The target is Csx16, a CRISPR-associated protein from Pseudomonadota. Its site combines several strands with neighboring loops and the end of a helix. The binder is a nanobody of 126 residues, numbered sequentially along the chain.

Target sequence: MGLRNDIEHGGYRKKLLPADAISEQLERFVSEFERAQPSEVAPPKPGAVWFVSRHPGAVEWARRQGIQVDRLVDHLEIDQVQESDVVIGTLPVHLAAAVSARGARFLNLSLDLPPDERGKELSTDDLERFGARLEEYRLERIGEHRPASI

Starting nanobody: QVQLVESGGGLVQAGGSLRLSCAASGNIRSILQMGWYRQTPGSQRELVATITNFYDSGAGNTNYVDSVKGRFTISGDNAKNTVYLQMSSLKPEDTAVYYCNLNAFPNPGGRLENYWGQGTQVTVSS

Predicted complex (target, then binder):
């Protein structure tokens, strides 16, 4: 039970960023990334740049920063992350640690959110207003406490 | 504090080759991504090529705009904080100012910052 309280074991499960929160200029970009999800035909190149975010304006924000993204996802499948990949966005701690353990880099999309803005969908301008930035972390799981059986 | 110095531009005949270089200097803790963009008068700046995560002394993850695939090659030299763009089979439509771009963590600094070079002119005569 303890692993399911505040930190999701499957981590961060969110619905896709709502299309109506993404600018019209980005609708084609998001659609193309969704079609480019890993297929049975070709694996991703090593060193791929992943974007994992709950905020509808985050893709445009990254574009404004001049960051080229190969994959946009609302849920990271850790098995697809390769050594030398870069994962950008927000992740539960255990997934961020798993990214680091696979030899990939994790860049957190960090915000200075006031309490009354928590849980809201944020536009690109909101992200800039709240000081959006990328901060690199290397995370390591130190140990595991197994919950008691029922 | 961080500076980008581009070189290697010039005038070349169609079908020719040029090699652009961009050296990053200053207090840089780590580089995420470097790239080349180009711009013609009256147009928006266009991505040409990027290279990501080339710290491992090999070819990093590279991306190219379709119009240069097979003709241009981006590569990095981690020891020199330098990126190169080898341009082959140049066409008159490649004529533009080429700008180096850097996404890096400065030192001191805790966040990713973006930097641009001054640009270098490439002119391809028909």
């Amino acid at each position: 039970m303890g692993l399911r309280n505040d930190i999701e074991h499957g981590g961060y499960r969110k619905k896709l960023l709502p299309a109506d929160a993404i600018s019209e200029q980005l609708e084609r970009f998001v659609s193309e990334f969704e079609r480019a999800q890993p297929s049975e035909v070709a694996p991703p190149k090593p060193g791929a740049v992943w974007f994992v975010s709950r905020h509808p304006g985050a893709v445009e924000w990254a574009r404004r920063q001049g960051i080229q993204v190969d994959r946009l996802v609302d849920h990271l499948e850790i098995d697809q992350v390769q050594e030398s990949d870069v994962v950008i966005g927000t992740l539960p701690v255990h997934l961020a640690a798993a990214v680091s353990a696979r030899g990939a880099r994790f860049l957190n999309l960090s915000l200075d959110l006031p309490p009354d803005e928590r849980g809201k969908e944020l536009s690109t301008d909101d992200l800039e207003r709240f000081g959006a930035r990328l901060e690199e972390y290397r995370l390591e799981r130190i140990g595991e406490h197994r919950p008691a059986s029922i | 504090q961080v500076q980008l110095v581009e070189s290697g531009g010039g005038l070349v005949q169609a079908g020719g080759s040029l090699r652009l270089s961009c050296a990053a200097s200053g207090n840089i803790r780590s580089i995420l991504q470097m790239g080349w963009y180009r711009q013609t008068p009256g147009s928006q700046r266009e991505l040409v090529a990027t290279i990501t995560n080339f710290y491992d002394s090999g070819a990093g993850n590279t991306n190219y705009v379709d119009s240069v695939k097979g003709r241009f090659t981006i590569s990095g030299d981690n020891a020199k904080n330098t990126v190169y763009l080898q341009m082959s089979s140049l066409k008159p439509e490649d004529t533009a100012v080429y700008y180096c771009n850097l996404n890096a963590f400065p030192n001191p600094g805790g966040r990713l910052e973006n930097y641009w070079g001054q640009g270098t002119q490439v002119t391809v005569s028909s």

The target's strands contribute Val49, Val86, Arg105, Leu107 and Arg133 to Glu136, while Gln65 to Asp70 run from the helix into a loop. All structures here are computed, and every binding outcome is inferred from them rather than measured. Each step mutates the current lead, meaning the best design so far.

In step 1, L112K produces much looser predicted binding than the starting design. Leu112, in CDR3, rests against target Ile67 and Leu134 and forms a backbone hydrogen bond with the latter. With lysine, the complex cannot be modelled reliably, probably because a charge suits these nonpolar neighbors poorly.

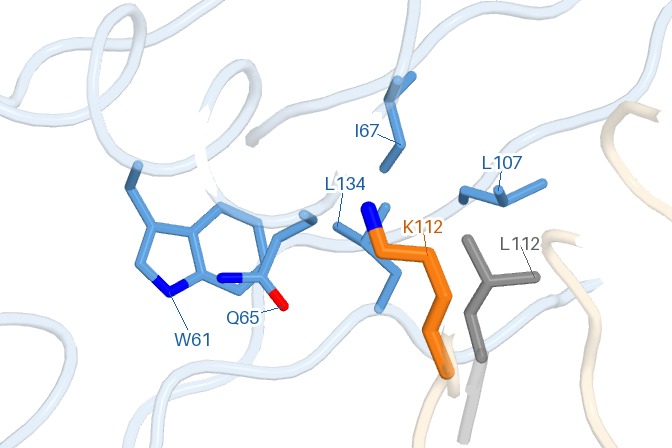
L112K overlaid on the earlier pose near target Ile67 and Leu134, with the old side chain gray, the new one orange and target residues blue. Each close-up shows one of several predicted models, with close polar atoms joined by dashes; the description keeps to bonds found in a majority of the models.

In step 2, N101L is predicted to enhance affinity. Asn101, in CDR3, only grazes target Gly66, whereas leucine packs against it. Glycine leaves the backbone exposed, and a nonpolar side chain may cover it better. Binder Asn103 moves its hydrogen bond from the Gly66 backbone to that of Gln65, and binder Asn114 gains packing and further hydrogen bonding with Gln65. The variant becomes the current lead.

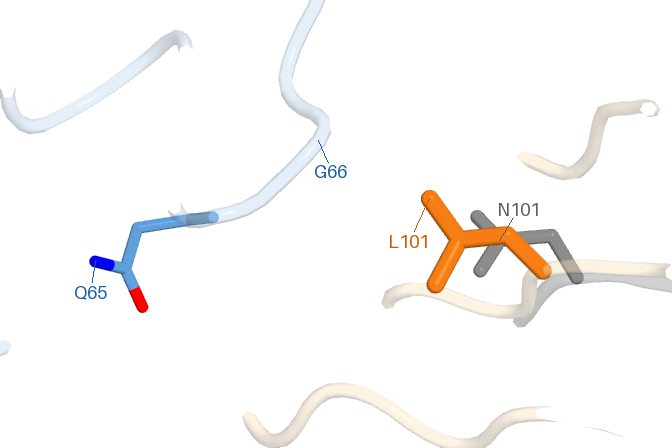
N101L beside target Gln65 and Gly66.

In step 3, Y55F with N114Q reduces predicted binding. Phenylalanine lacks the hydroxyl of CDR2's Tyr55 and loses the hydrogen bond to target Ser84. In CDR3, Gln114 keeps only the bond to the backbone of target Gln65. The pose shifts: binder Asn53 gains packing on Val86, but binder Gln33 loses its bond to the Gln68 backbone and Leu112 leaves Ile67. Either mutation could be responsible, and neither is kept.

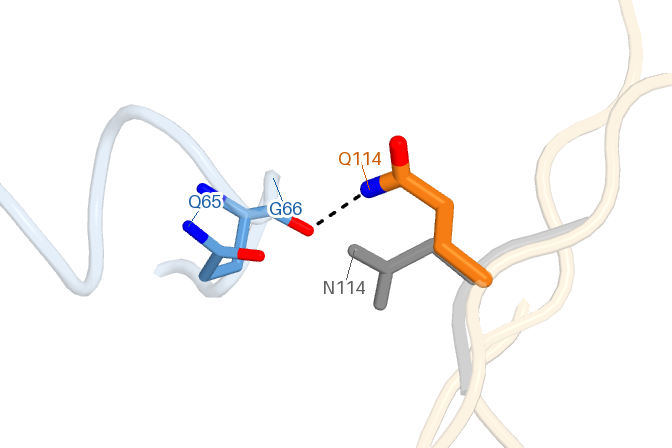
N114Q beside target Gln65 and Gly66.

In step 4, L112K, now on the lead carrying Leu101, binds far less favorably in the model. The leucine's contacts with target Ile67 and Leu134 again give way to an uncertain pose, so the improvement nearby does not make lysine tolerable.

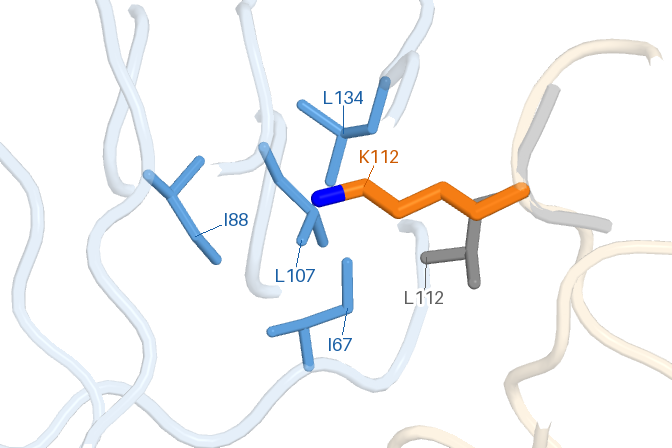
L112K overlaid on the earlier pose among target Ile67, Ile88, Leu107 and Leu134.

In step 5, following F105K, predicted affinity decreases sharply. The ring of Phe105, in CDR3, lies against target Leu107, Glu135 and Glu136. Lysine might seem a natural partner for the glutamates, yet no dependable pose emerges. Broad packing appears to matter more here than complementary charge.

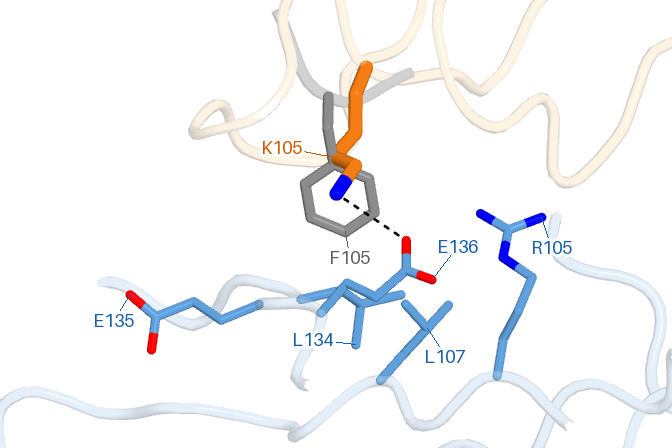
F105K near target Leu107, Glu135 and Glu136.

In step 6, with T52S and F105Y present, the binder's modelled hold loosens greatly. Serine removes a methyl group from Thr52, the CDR2 residue contacting target Val49, while tyrosine adds a hydroxyl to the ring beside target Leu107. Both changes are conservative, but together they leave the pose unresolved, and their effects cannot be separated.

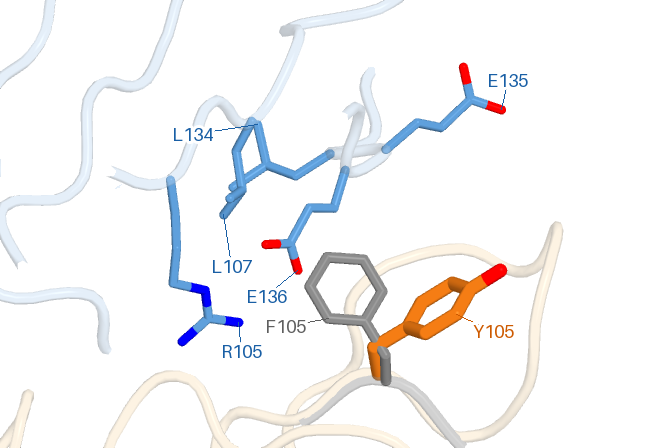
F105Y overlaid on the earlier pose near target Leu107, Glu135 and Glu136.

In step 7, Q33H produces much looser predicted binding than the current lead. Gln33, in CDR1, packs against target Gln68 and hydrogen-bonds to its backbone. The histidine variant has no reliable placement, perhaps because a rigid ring cannot reproduce the reach of the flexible amide.

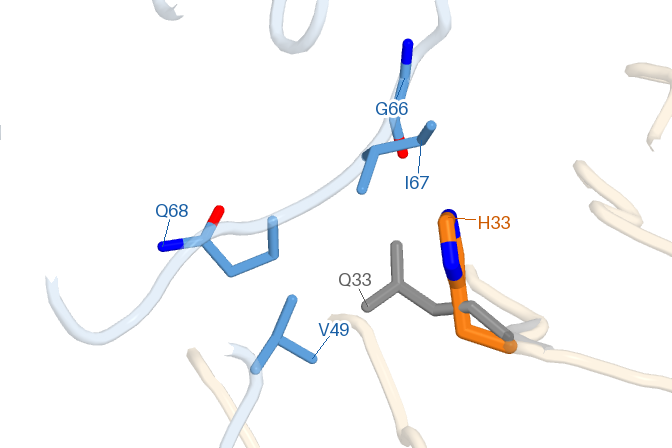
Q33H overlaid on the earlier pose near target Gly66, Ile67 and Gln68.

In step 8, L112F is strongly affinity-reducing in the prediction. Phenylalanine keeps this CDR3 position hydrophobic, but the fit against target Ile67 and Leu134 is no longer recovered with confidence. Taken with the lysine results, this suggests that leucine's size and shape matter as well as its nonpolar character.

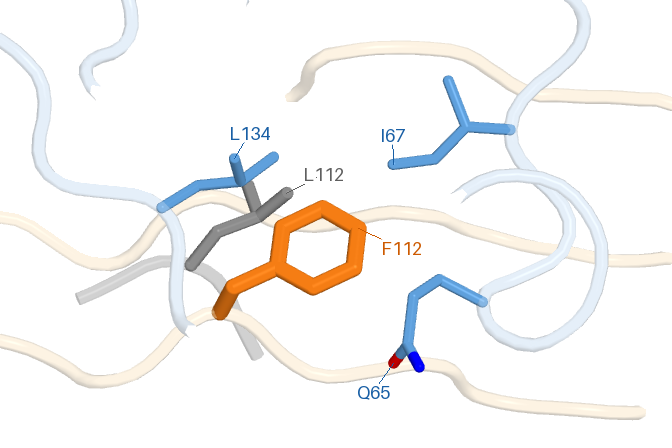
L112F near target Gln65, Ile67 and Leu134.

In step 9, Y55G with N114M boosts predicted binding. Gly55 gives up the CDR2 hydrogen bond to target Ser84, and Met114 in CDR3 packs against target Gln65 without asparagine's hydrogen bonds. Binder Asn53 gains packing on Val86, while binder Ser30, Gln33 and Asn63 lose bonds to Arg105, the Gln68 backbone and Asp70, respectively. These contacts do not readily explain the gain. Methionine may cover Gln65 better, or glycine may relax the loop, but neither is tested alone. Both enter the current lead.

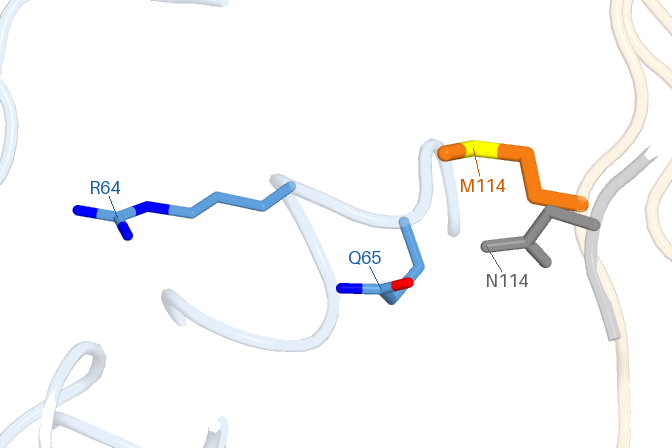
N114M beside target Arg64 and Gln65.

In step 10, the variant with L101F and F105L binds far less favorably in the model. These CDR3 mutations put a ring where leucine meets target Gly66 and a smaller side chain where phenylalanine spans target Leu107, Glu135 and Glu136. No trustworthy pose results. Crowding at the first position or lost coverage at the second could account for it.

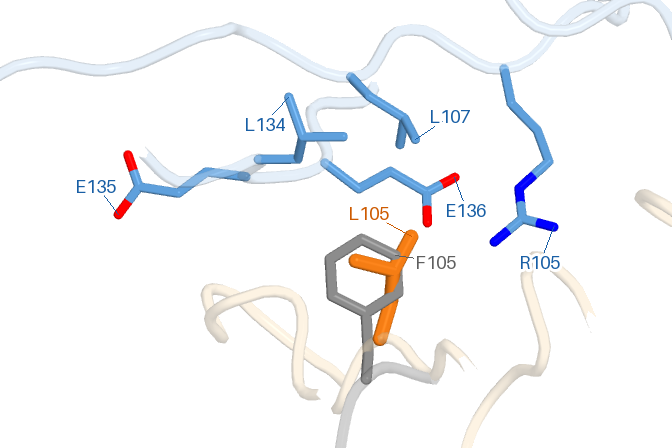
F105L overlaid on the earlier pose near target Leu107, Glu135 and Glu136.

In step 11, following L32F and T52N, predicted affinity falls steeply. In CDR1, Phe32 retains leucine's contacts with target Val86 and Leu107 and also reaches Val49 and Ile67. In CDR2, however, Asn52 only brushes Gly47 and Val49, where threonine packed against Val49. Neighboring binder Asn53 loses both its Val86 contact and its hydrogen bond to Arg105. The ring's wider reach may come at CDR2's expense, though asparagine could equally be the cause.

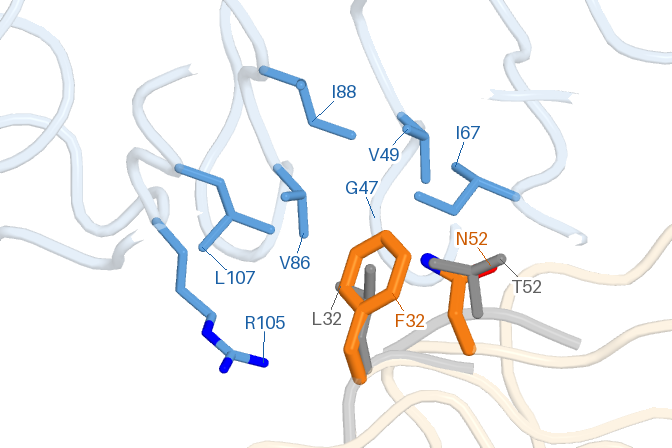
L32F and T52N near target Gly47, Val49, Ile67, Val86 and Leu107.

In step 12, with L32V present, the binder's modelled hold stays about the same. Valine still contacts target Val86 and Leu107, so a smaller aliphatic side chain appears sufficient. Binder Ser30 regains its bond to Arg105, and Gln33 regains packing and backbone bonding with Gln68, while Asn53 loses contact with Val86. The current lead keeps Leu32.

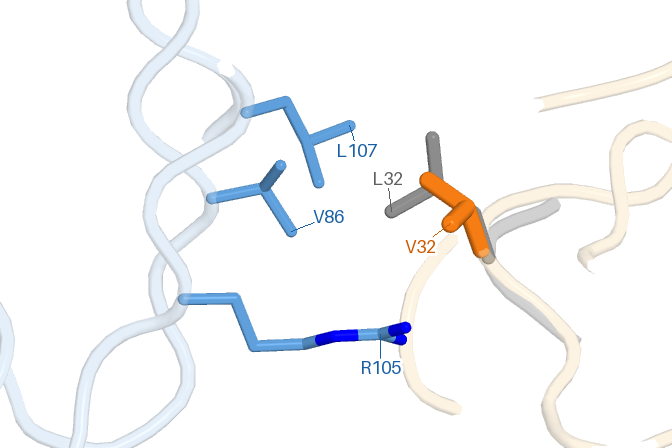
L32V near target Val86, Arg105 and Leu107, with the old binder overlaid on the new pose.

In step 13, I31D with N103H produces much looser predicted binding. Ile31, in CDR1, bonds to target Arg105 through its backbone, so that bond has no need of an acidic side chain. Asn103, in CDR3, bonds to the backbone of target Gln65, a geometry that histidine may not match. The pose becomes uncertain, and neither mutation can be singled out.

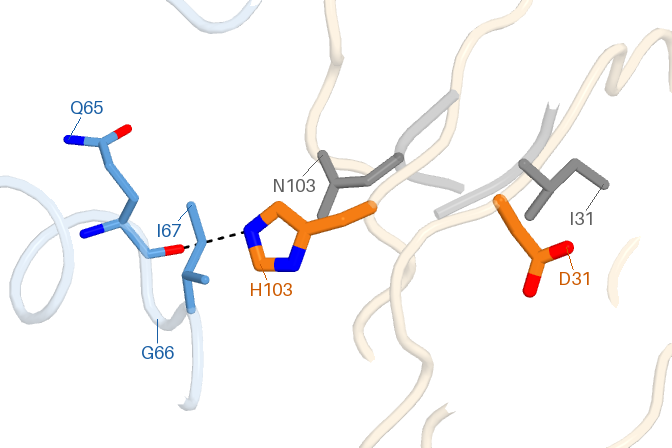
The N103H and I31D variant, shown with target Gln65, Gly66 and Ile67.

In step 14, L32Q with T50Q is predicted to be strongly affinity-reducing. One glutamine brings a polar amide to the CDR1 contact with target Val86 and Leu107. The other lengthens CDR2's Thr50, which rests against target Gln68. The model finds no convincing arrangement, which could reflect mismatched polarity, crowding or both.

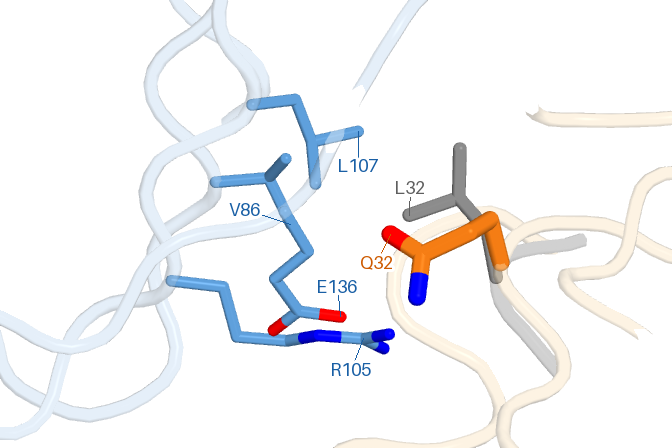
L32Q overlaid on the earlier pose near target Val86, Arg105 and Leu107.

In step 15, T50S with A59V, both in CDR2, boosts predicted binding. Ser50 retains only a slight contact with target Gln68. Where Ala59 grazed target Pro44, valine packs against Pro46, and the pose shifts. Nonpolar contact with the proline ring is a plausible source of the gain, although the smaller serine may also help the binder settle. Both mutations join the current lead.

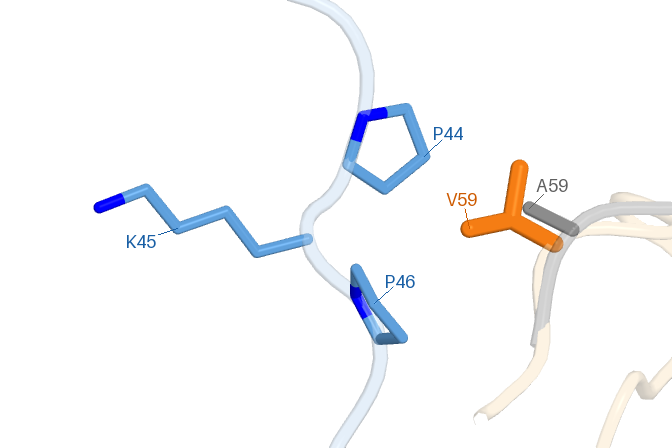
A59V beside target Pro44, Lys45 and Pro46.

In step 16, L32D binds far less favorably than the current lead in the model. Aspartate replaces the CDR1 leucine contacting target Val86 and Leu107, and no reliable pose remains. Since valine is tolerated here, the likely cost is placing a charge against a nonpolar patch, even with target Arg105 nearby.

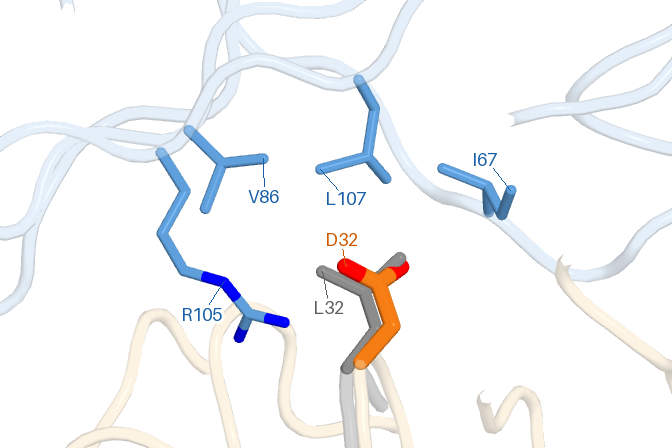
L32D overlaid on the earlier pose near target Val86, Arg105 and Leu107.

The best design overall comes from step 15 and carries T50S, Y55G, A59V, N101L and N114M. It is predicted to bind far better than the starting nanobody, with a confidently modelled interface.

Final nanobody: QVQLVESGGGLVQAGGSLRLSCAASGNIRSILQMGWYRQTPGSQRELVASITNFGDSGVGNTNYVDSVKGRFTISGDNAKNTVYLQMSSLKPEDTAVYYCLLNAFPNPGGRLEMYWGQGTQVTVSS

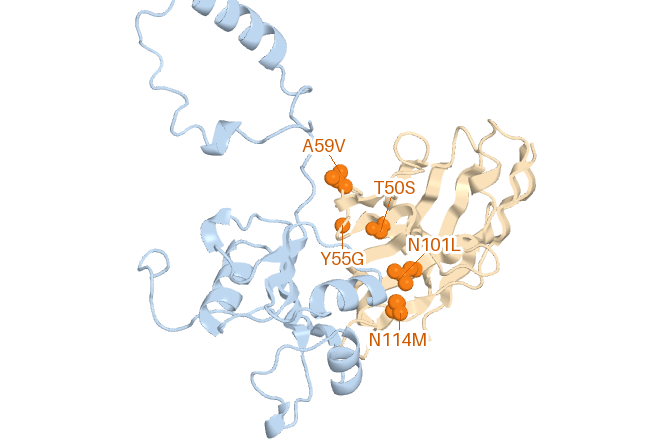
The final complex, with the target pale blue, the binder pale orange and side chains that differ from the start as orange spheres.

For this target, the predictions favor closely fitted nonpolar side chains on the binder: leucine or valine at 32 against Val86 and Leu107, phenylalanine at 105 against Leu107, Glu135 and Glu136, and leucine at 112 against Leu134. They also favor leucine at 101 over Gly66. Methionine at 114 on Gln65 and valine at 59 on Pro46 fit this pattern, though each is supported only as part of a pair.

Around these contacts, the favored design keeps Thr52 on target Val49 and uses amides for hydrogen bonding: binder Gln33 and Asn103 to the backbone of Gly66 and Gln65, Asn53 to Ser84 and Arg105, and Asn61 to Gly47 and Asp70. The predictions argue against aspartate at 32, lysine at 105 or 112, histidine at 33 and phenylalanine at 112. In these models, a charged target residue nearby is a poor reason to give up a well-packed hydrophobic side chain.